Notes on a Nanobody Against an RHS Repeat Protein

The target is an RHS repeat domain-containing protein from the bacterium Acinetobacter, and the sequence shown here may be only one domain of it. The binder is a nanobody, a single antibody domain of 113 residues that meets its target largely through three loops, CDR1, CDR2 and CDR3. Nobody has made or tested any binder described here; the structures and the effects on binding are all computed.

Target sequence: MVKSQTYNAFGEIISETDGNGNTSSLSYNTMGKLTKKVLPTVDIRKSDGTVVQGTPTLEYGYDLSGRLLTSKDANGNINKQSYLNGRNLETGDWLVEKETHADTGEVSNLYDVYGNLIEQSNALGVKTGYSYDINGNLIQI

Starting nanobody: QVQLQESGGGLVQPGGSLRLSCAASGTRSRLIDMGWYRQAPGKERELVASIFSGGSTEYAESVEGRFTISRDNVKNTLYLQMNSLKPEDTAMYYCRDELFLSWGQGTQVTVSS

A model of the two together, with the target as the first chain:
């Protein structure tokens, strides 16, 4: 799929071209995090018969620590995340407290002292619990 | 920096099914925009399926209706359910994190009569 790439002075990929010649462009913030991906231009036929070009765009926003706060898909749907302090002690993963999905609403998360997810609550208040063995492996429920 | 490892490939007869997994580790965020790609011998790597932050999915015409992409952000795992497999689906399959532009090592799927 990826046939060629171009780079900025920091070595970050700023364009990708597939085997069919379709090119995406990529932009970054000063932390080196991807903030925008413009997908290949598409033709849109309007009702009057004219053809215009559309540029589907993905966007990403971050906090000052570089954690993903928002993502926006090509249809304009915005998804959000918030975080608790700390990390999973084994993996180093950030602890996502809440996820706000444009179509399904809010998901809330609770963690144990090791940073392992122990409960999710969906927008309807339905809760799913998770447990782990002594080695931190998820026990199937 | 995210590490991706695919599994679940193998040899299967035409009409069979396989489920590929792509485990993410070293990530500091959830799986957001992800894709499955494949590369057959002598061919360019092609996009097979995409899943985006809002949960929307897109599929290559050649696999639509037969393949289903999904993700589990509790396990940080991306899946590809492949049904009604055909010999032309034979390829090395790769997952990609489209936010970090990271590739997995690949898992071989071989469909032969």
């Amino acid at each position: 799929m990826v046939k060629s790439q171009t780079y900025n002075a920091f070595g970050e990929i700023i364009s990708e071209t597939d085997g069919n010649g379709n090119t995406s462009s990529l932009s970054y913030n000063t932390m080196g995090k991807l903030t925008k991906k413009v997908l290949p231009t598409v033709d849109i036929r309007k009702s009057d018969g004219t053809v215009v070009q559309g540029t589907p765009t993905l966007e990403y926003g971050y906090d000052l620590s570089g954690r993903l706060l928002t993502s926006k898909d090509a249809n304009g749907n915005i998804n959000k995340q918030s975080y608790l302090n700390g990390r999973n002690l084994e993996t180093g993963d950030w602890l996502v407290e809440k996820e706000t999905h444009a179509d399904t609403g809010e998901v809330s998360n609770l963690y144990d002292v090791y940073g392992n997810l122990i409960e999710q609550s969906n927008a309807l208040g339905v809760k799913t619990g998770y447990s782990y063995d002594i080695n931190g492996n998820l026990i199937q429920i | 920096q995210v590490q991706l490892q695919e599994s679940g490939g193998g040899l299967v007869q035409p009409g069979g099914s396989l489920r590929l997994s792509c485990a993410a580790s070293g990530t500091r965020s959830r799986l957001i925009d992800m894709g499955w790609y494949r590369q057959a011998p002598g061919k360019e790597r092609e996009l097979v399926a995409s899943i985006f932050s809002g949960g929307s999915t897109e599929y290559a015409e050649s696999v639509e209706g037969r393949f289903t992409i999904s993700r589990d952000n509790v396990k940080n795992t991306l899946y590809l359910q492949m049904n009604s497999l055909k010999p032309e689906d034979t390829a090395m399959y790769y997952c990609r994190d489209e936010l970090f532009l990271s590739w997995g090592q690949g898992t071989q799927v071989t469909v032969s009569s």

Residues are numbered straight along each chain, so the nanobody's numbers do not follow the usual antibody schemes.

The site on the target mixes strands and loops, and it mixes greasy, aromatic and charged residues. In the starting model, CDR1 lies over the target's Y60, L68, W94, V96 and E99. CDR2 places F52 against L58 and hydrogen-bonds S53 to S71. CDR3 reaches the target's E16 and K37 with charged side chains, and its leucines L99 and L101 rest against L34, Y60, I13 and L26. This starting nanobody is our first parent sequence. Each design below changes the current parent sequence, and replaces it only if predicted to bind better.

Design 1. There is reason to expect that swapping R28I and I32L in CDR1, with L101S in CDR3, makes binding to the target far weaker. The model no longer settles on one placement, so only the old contacts can be read. R28 lies against the target's W94 and hydrogen-bonds to it through its own backbone, though its charge sits near the target's R87. I32 touches L68, and L101 rests against I13 and L26. Small, polar serine probably offers those two greasy residues little, but three swaps came together and none can be singled out.

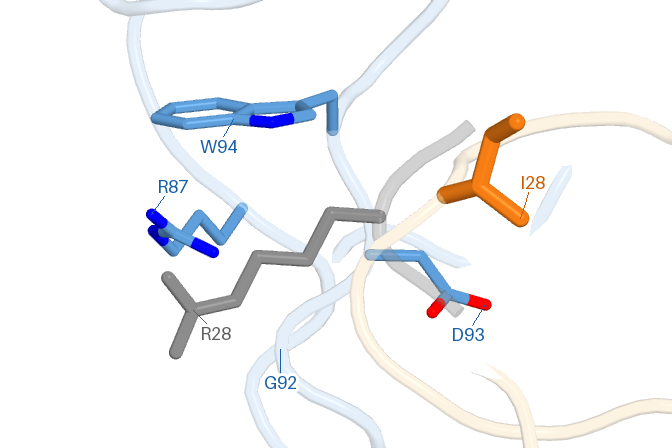
Close-up of R28I laid onto the earlier pose, with the old side chain in gray, the new one in orange and the target's R87, G92, D93 and W94 in blue. The close-ups each come from a single predicted structure, whose polar contacts are dashed; the description keeps to bonds found in a majority of the models.

Design 2. Re: R30K and D33E in CDR1, R96T and L101M in CDR3 on this binder — it is predicted to bind the target far more loosely. In the parent sequence R30 forms a salt bridge with the target's E99 and also touches V96. D33 hydrogen-bonds to Y60, R96 forms a salt bridge with E16 while sitting near the like-charged K37, and L101 meets I13 and L26. None of these contacts can be traced in the new model. Uncharged threonine cannot keep the salt bridge to E16, which may be part of the loss.

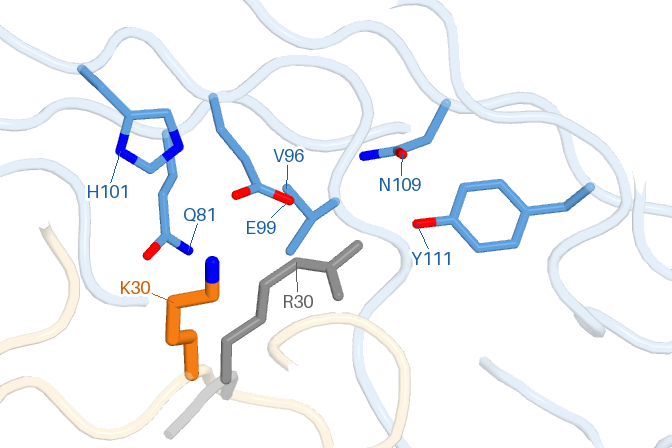
Close-up of R30K laid onto the earlier pose, with the target's Q81, V96, E99, H101, N109 and Y111.

Design 3. Once S56L in CDR2 and R96H, L99G and L101K in CDR3 are introduced, the binder becomes, by prediction, a far weaker one. S56 had no lasting contact with the target, so little is visibly lost there. The CDR3 positions all had work to do: R96 with E16, L99 against L34 and Y60, L101 against I13 and L26. Glycine has no side chain to cover L34 and Y60, a likely contributor, though the four swaps cannot be separated.

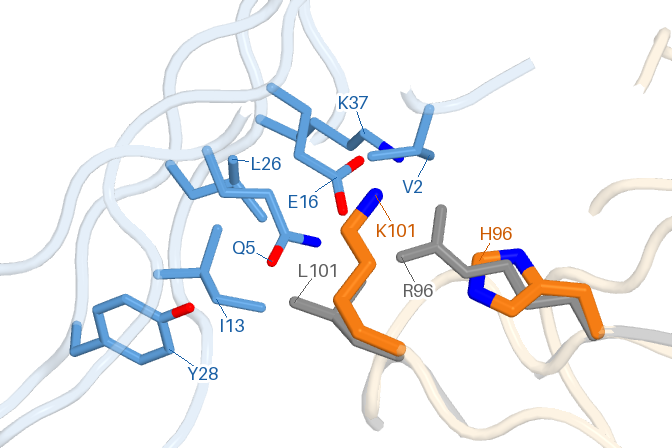
Close-up of R96H and L101K laid onto the earlier pose, with the target's V2, Q5, I13, E16, L26, Y28 and K37.

Design 4. T27G, R28K and D33E in CDR1, plus R96F in CDR3: a far worse binder, as modelled. T27 only grazes the target's D93. R28 has its contacts at W94, D33 its hydrogen bond to Y60, and R96 its salt bridge to E16. Glutamate keeps the charge of aspartate but is longer, and perhaps fits poorly beside Y60. The same swap was present in design 2, again in company, so the suspicion stays only that.

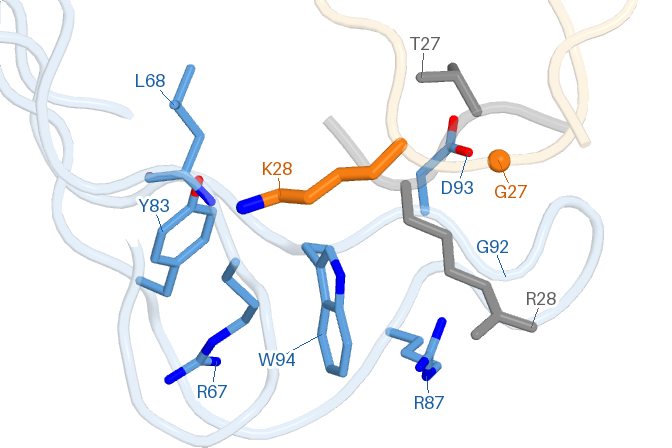
Close-up of T27G and R28K laid onto the earlier pose, with the target's R67, L68, Y83, R87, G92, D93 and W94.

Design 5. If we introduce I32M and D33F, neighbors in CDR1, what we will see, according to the model, is far looser binding. The parent sequence has I32 against the target's L68 and D33 hydrogen-bonded to Y60. Methionine is still greasy, but phenylalanine has no polar group in its side chain to replace the bond to Y60. That may explain much of the fall, although I32M is not cleared.

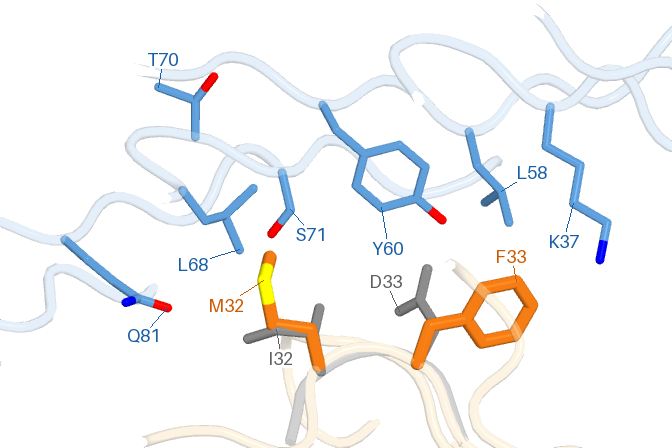
Close-up of I32M and D33F laid onto the earlier pose, with the target's K37, L58, Y60, L68, T70, S71 and Q81.

Design 6. There is reason to expect that R30N and D33V in CDR1, with G54N in CDR2, make binding to the target far weaker. R30 holds E99 by a salt bridge and touches V96, D33 bonds to Y60, and G54 just brushes D73, N79 and D103. Asparagine gives up arginine's charge next to E99 without adding bulk in return, a plausible part of the loss. Valine at 33 also ends the side chain's hydrogen bond, so the blame is shared.

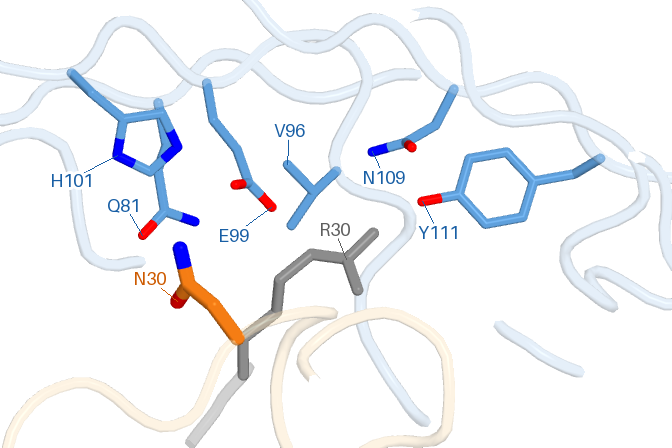
Close-up of R30N, with the target's Q81, V96, E99, H101, N109 and Y111.

Design 7. Re: I32L in CDR1 and L101S in CDR3 on this binder — the prediction is that it binds the target far more loosely. These are two of the three swaps from design 1, now with R28 left alone, so R28I is not needed for the collapse. I32 had touched the target's L68, and L101 had touched I13 and L26. Leucine is as greasy as isoleucine, so serine's polarity looks the likelier problem, but this pair does not settle it.

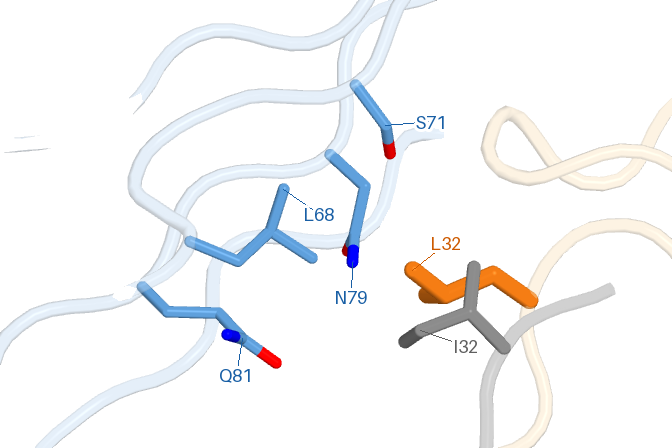
Close-up of I32L, with the target's L68, S71, N79 and Q81.

Design 8. Once R28K, R30L and I32T in CDR1 and G54K in CDR2 are introduced, the binder becomes a far weaker one in the computed ranking. The parent sequence uses R28 at W94, R30 at E99 and V96, and I32 at L68, while G54 makes only slight contact with D73, N79 and D103. Leucine at 30 cannot form a salt bridge with E99, which probably hurts. A lysine near two aspartates looks attractive on paper, yet it does not save the design.

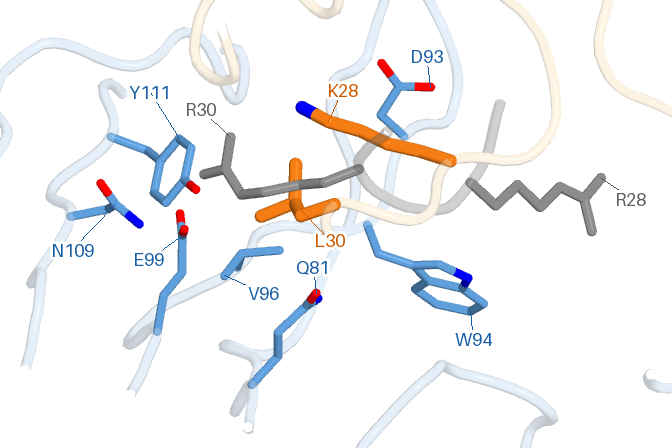
Close-up of R28K and R30L laid onto the earlier pose, with the target's Q81, D93, W94, V96, E99, N109 and Y111.

Design 9. L99F and L101I, both in CDR3: a far worse binder, by prediction. L99 sits against the target's L34 and Y60, L101 against I13 and L26. Both new side chains are greasy too, so polarity is no explanation. Phenylalanine's larger size may be awkward at 99, but the contacts do not really account for so large a fall.

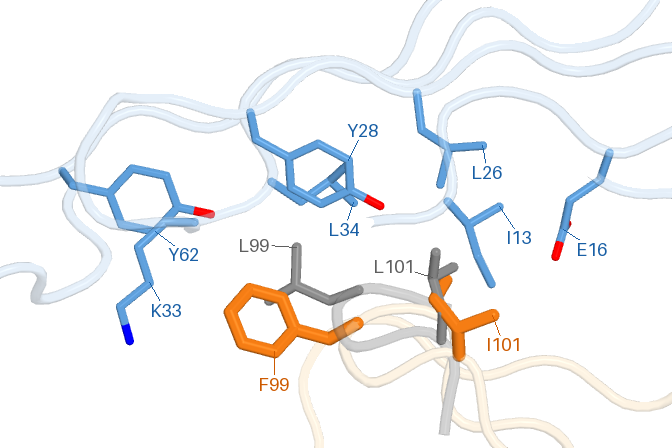
Close-up of L99F and L101I, with the target's I13, E16, L26, Y28, K33, L34 and Y62.

Design 10. If we introduce R30W in CDR1 with S53T and Y59E in CDR2, what we will see, the model suggests, is tighter binding. W30 loses the salt bridge but still touches E99, and reaches N79, Q81 and H101. T53 keeps the hydrogen bond to S71, gains a backbone hydrogen bond to N79, and touches S71, D73, I78 and N79. Position 59 makes no lasting contact before or after. The whole pose shifts: I32 now meets Y60, framework residues R45 and E46 gain contacts at G19, and R28 leaves W94. Tryptophan's broad surface may repay the lost charge, though the three swaps share the credit. This design becomes the parent sequence.

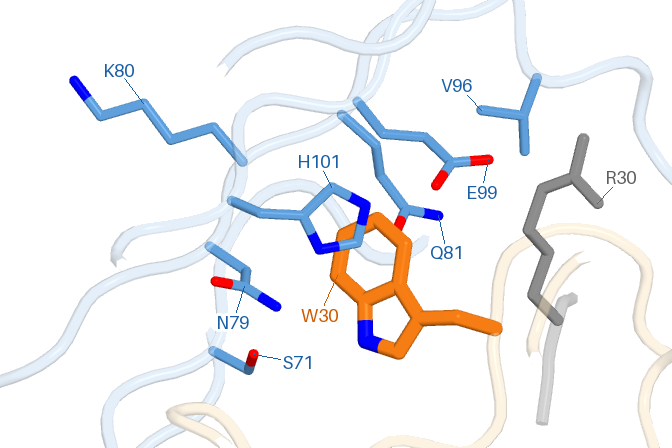
Close-up of R30W, with the target's S71, N79, K80, Q81, V96, E99 and H101.

Design 11. There is reason to expect that S29F and W30R, side by side in CDR1, make binding to the target far weaker. In the new parent sequence S29 touches the target's V96, and W30 covers N79, Q81, E99 and H101. Arginine could in principle recover the salt bridge to E99, but no stable placement emerges to show it. Phenylalanine may simply be too bulky where a small serine sat; the pair leaves this open.

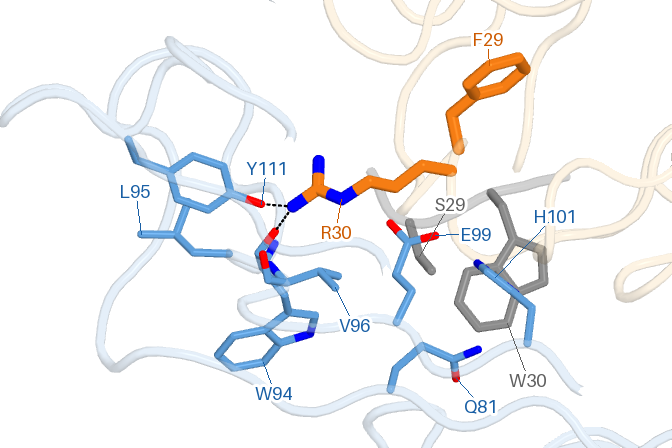
Close-up of S29F and W30R, with the target's Q81, W94, L95, V96, E99, H101 and Y111.

Design 12. Re: S29H in CDR1, F52I and E59M in CDR2 on this binder — it is expected to bind the target more loosely, a plain loss rather than a collapse. H29 gives up V96 and only skims L68 and Q81. I52 leaves L39 and L58 and sits against D73, while M59 finds no lasting contact, just like E59. T27 gains W94, but I32 loses Y60 and E46 loses G19 and N20. Greasy isoleucine beside a charged aspartate looks like a poorer match than phenylalanine on two leucines, which may explain part of the drop.

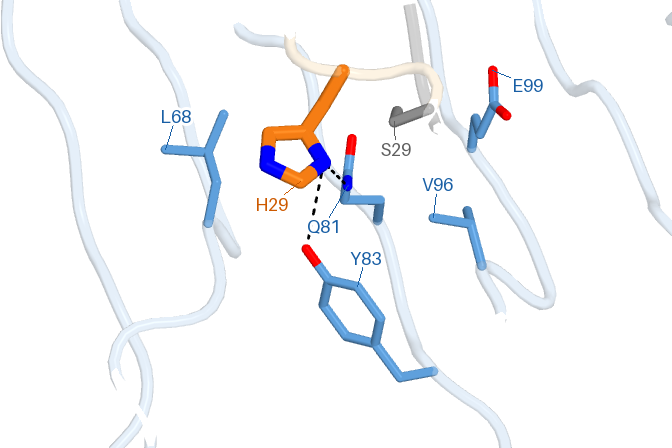
Close-up of S29H, with the target's L68, Q81, Y83, V96 and E99.

Design 13. Once S29N in CDR1 and E59Y in CDR2 are introduced, the binder becomes neither a tighter nor a weaker one, as far as the prediction can tell. N29 swaps its contact with V96 for a hydrogen bond to the target's E99. Meanwhile the neighboring W30 loses N79 and H101, and Y59 stays without lasting contact. Gain and loss perhaps cancel. The parent sequence stays as it was.

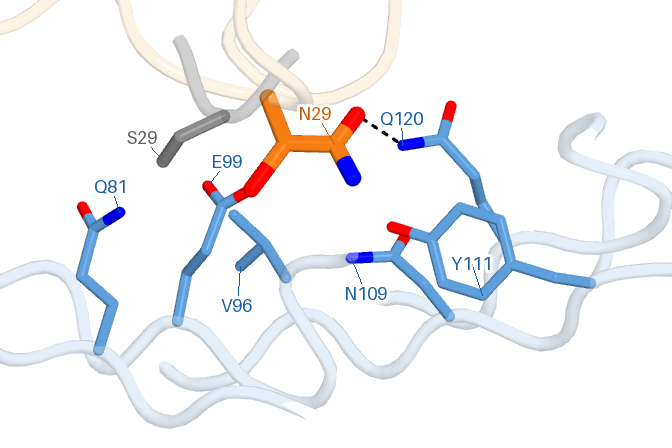
Close-up of S29N, with the target's Q81, V96, E99, N109, Y111 and Q120.

Design 14. S29N in CDR1 and E58L in CDR2: a better binder, by prediction. The pose shifts, and N29 now touches the target's D93 while its side chain hydrogen-bonds to the backbone of W94. E58 had no lasting contact; L58 rests against I44 and P56. R28 gains a backbone hydrogen bond to D93, I32 gains L68, and W30 trades N79, Q81 and H101 for V96. A greasy leucine suits I44 and P56, and S29N brought no gain in design 13. That points toward L58 without proving it, because N29 makes different contacts here. This design is the new parent sequence.

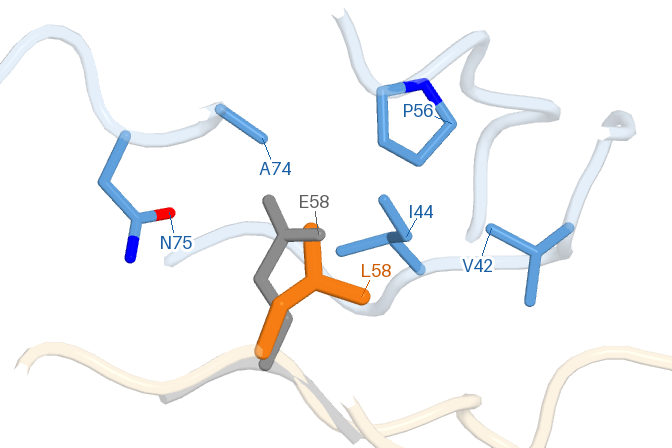
Close-up of E58L, the old binder laid onto the new pose, with the target's V42, I44, P56, A74 and N75.

Design 15. If we introduce W30R in CDR1, T57Q in CDR2, and E98Q and L101S in CDR3, what we will see, if the model holds, is tighter binding. R30 replaces W30's hydrogen bond to E99 with a salt bridge, at the cost of V96. Q57 keeps the backbone hydrogen bond to N75. Q98 exchanges a salt bridge with K37 for a hydrogen bond, and still touches L39 and L58. S101 leaves L26 and hydrogen-bonds to K37. Elsewhere E59 gains a backbone pairing with R45, while Y37 and E61 lose some contacts. Serine's polarity plausibly suits K37, but four swaps share the credit. This design is carried forward as the parent sequence.

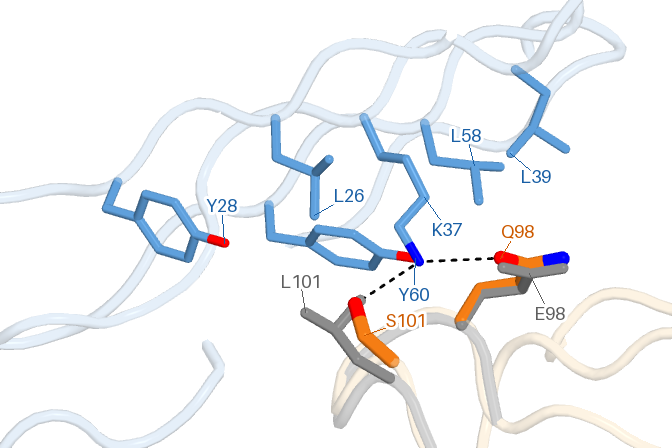
Close-up of E98Q and L101S, with the target's L26, Y28, K37, L39, L58 and Y60.

Design 16. There is reason to expect that D33Y in CDR1 and E59W in CDR2 make binding to the target far weaker. D33 hydrogen-bonds to the target's Y60, and E59 pairs with R45 through the backbone alone. Tyrosine is polar enough to hydrogen-bond, so its bulk against Y60 is the likelier trouble. The equally bulky W59 may also be at fault.

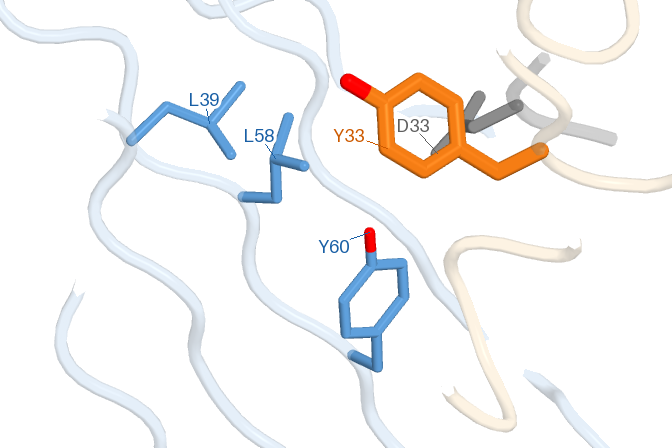
Close-up of D33Y, with the target's L39, L58 and Y60.

Design 17. Re: N29L in CDR1, Q57T and L58I in CDR2 on this binder — the model has it binding the target far more loosely. N29's side chain bonds to the backbone of W94, Q57 holds N75 through its own backbone, and L58 sits against I44 and P56. Threonine at 57 served in earlier parent sequences, and isoleucine is still greasy. Leucine at 29, which cannot hydrogen-bond through its side chain, is therefore a fair suspect, though not an isolated one.

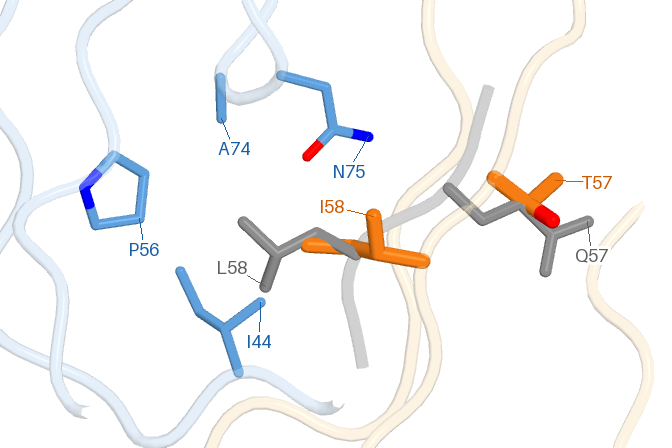
Close-up of Q57T and L58I, with the target's I44, P56, A74 and N75.

The best design overall is design 15, predicted to bind far better than the starting nanobody. Its sequence: QVQLQESGGGLVQPGGSLRLSCAASGTRNRLIDMGWYRQAPGKERELVASIFTGGSQLEAESVEGRFTISRDNVKNTLYLQMNSLKPEDTAMYYCRDQLFSSWGQGTQVTVSS

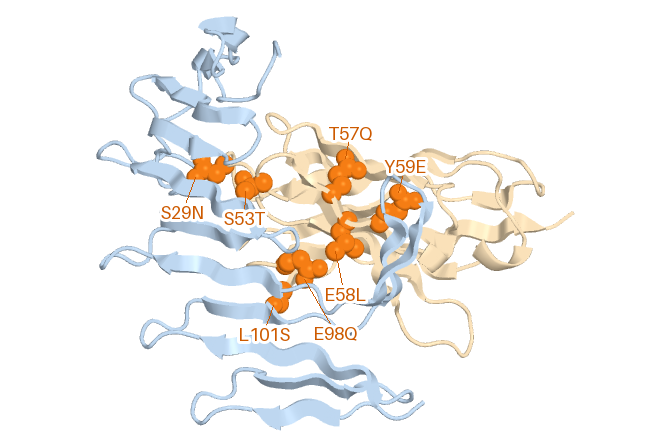
The whole final complex, target in pale blue and binder in pale orange, with side chains that differ from the start as orange spheres.

What does this target want from a binder? In CDR1, the predictions favor keeping D33 for its hydrogen bond to Y60: glutamate, phenylalanine, valine and tyrosine all came with a collapse, though never alone. They also favor I32 against Y60 and L68, with the same caution. Position 30 faces E99 and does well with arginine's charge or, in one setting, tryptophan's breadth; lysine, asparagine and leucine appeared only in failures. Position 29 seems to want something small and polar, such as asparagine, rather than phenylalanine, leucine or histidine. R28 is worth keeping too, since in the final model it forms a salt bridge with E90.

In CDR2, the predictions favor greasy side chains at 52, near L58 and A74, and at 58, against I44 and P56. Threonine at 53 sits well by N79 and H101. Position 57 works through its backbone, so its side chain may matter less.

In CDR3, L99 belongs against L34 and Y60. K37 accepts uncharged polar partners, Q98 and S101, but serine at 101 failed earlier beside I32L, so its value depends on the setting. R96 is best left alone, although the final contacts, which place it near like-charged K37, do not explain why.

The things to avoid are losing the polar group at 33, putting bulk at 29, and stacking several changes onto contacts that already work.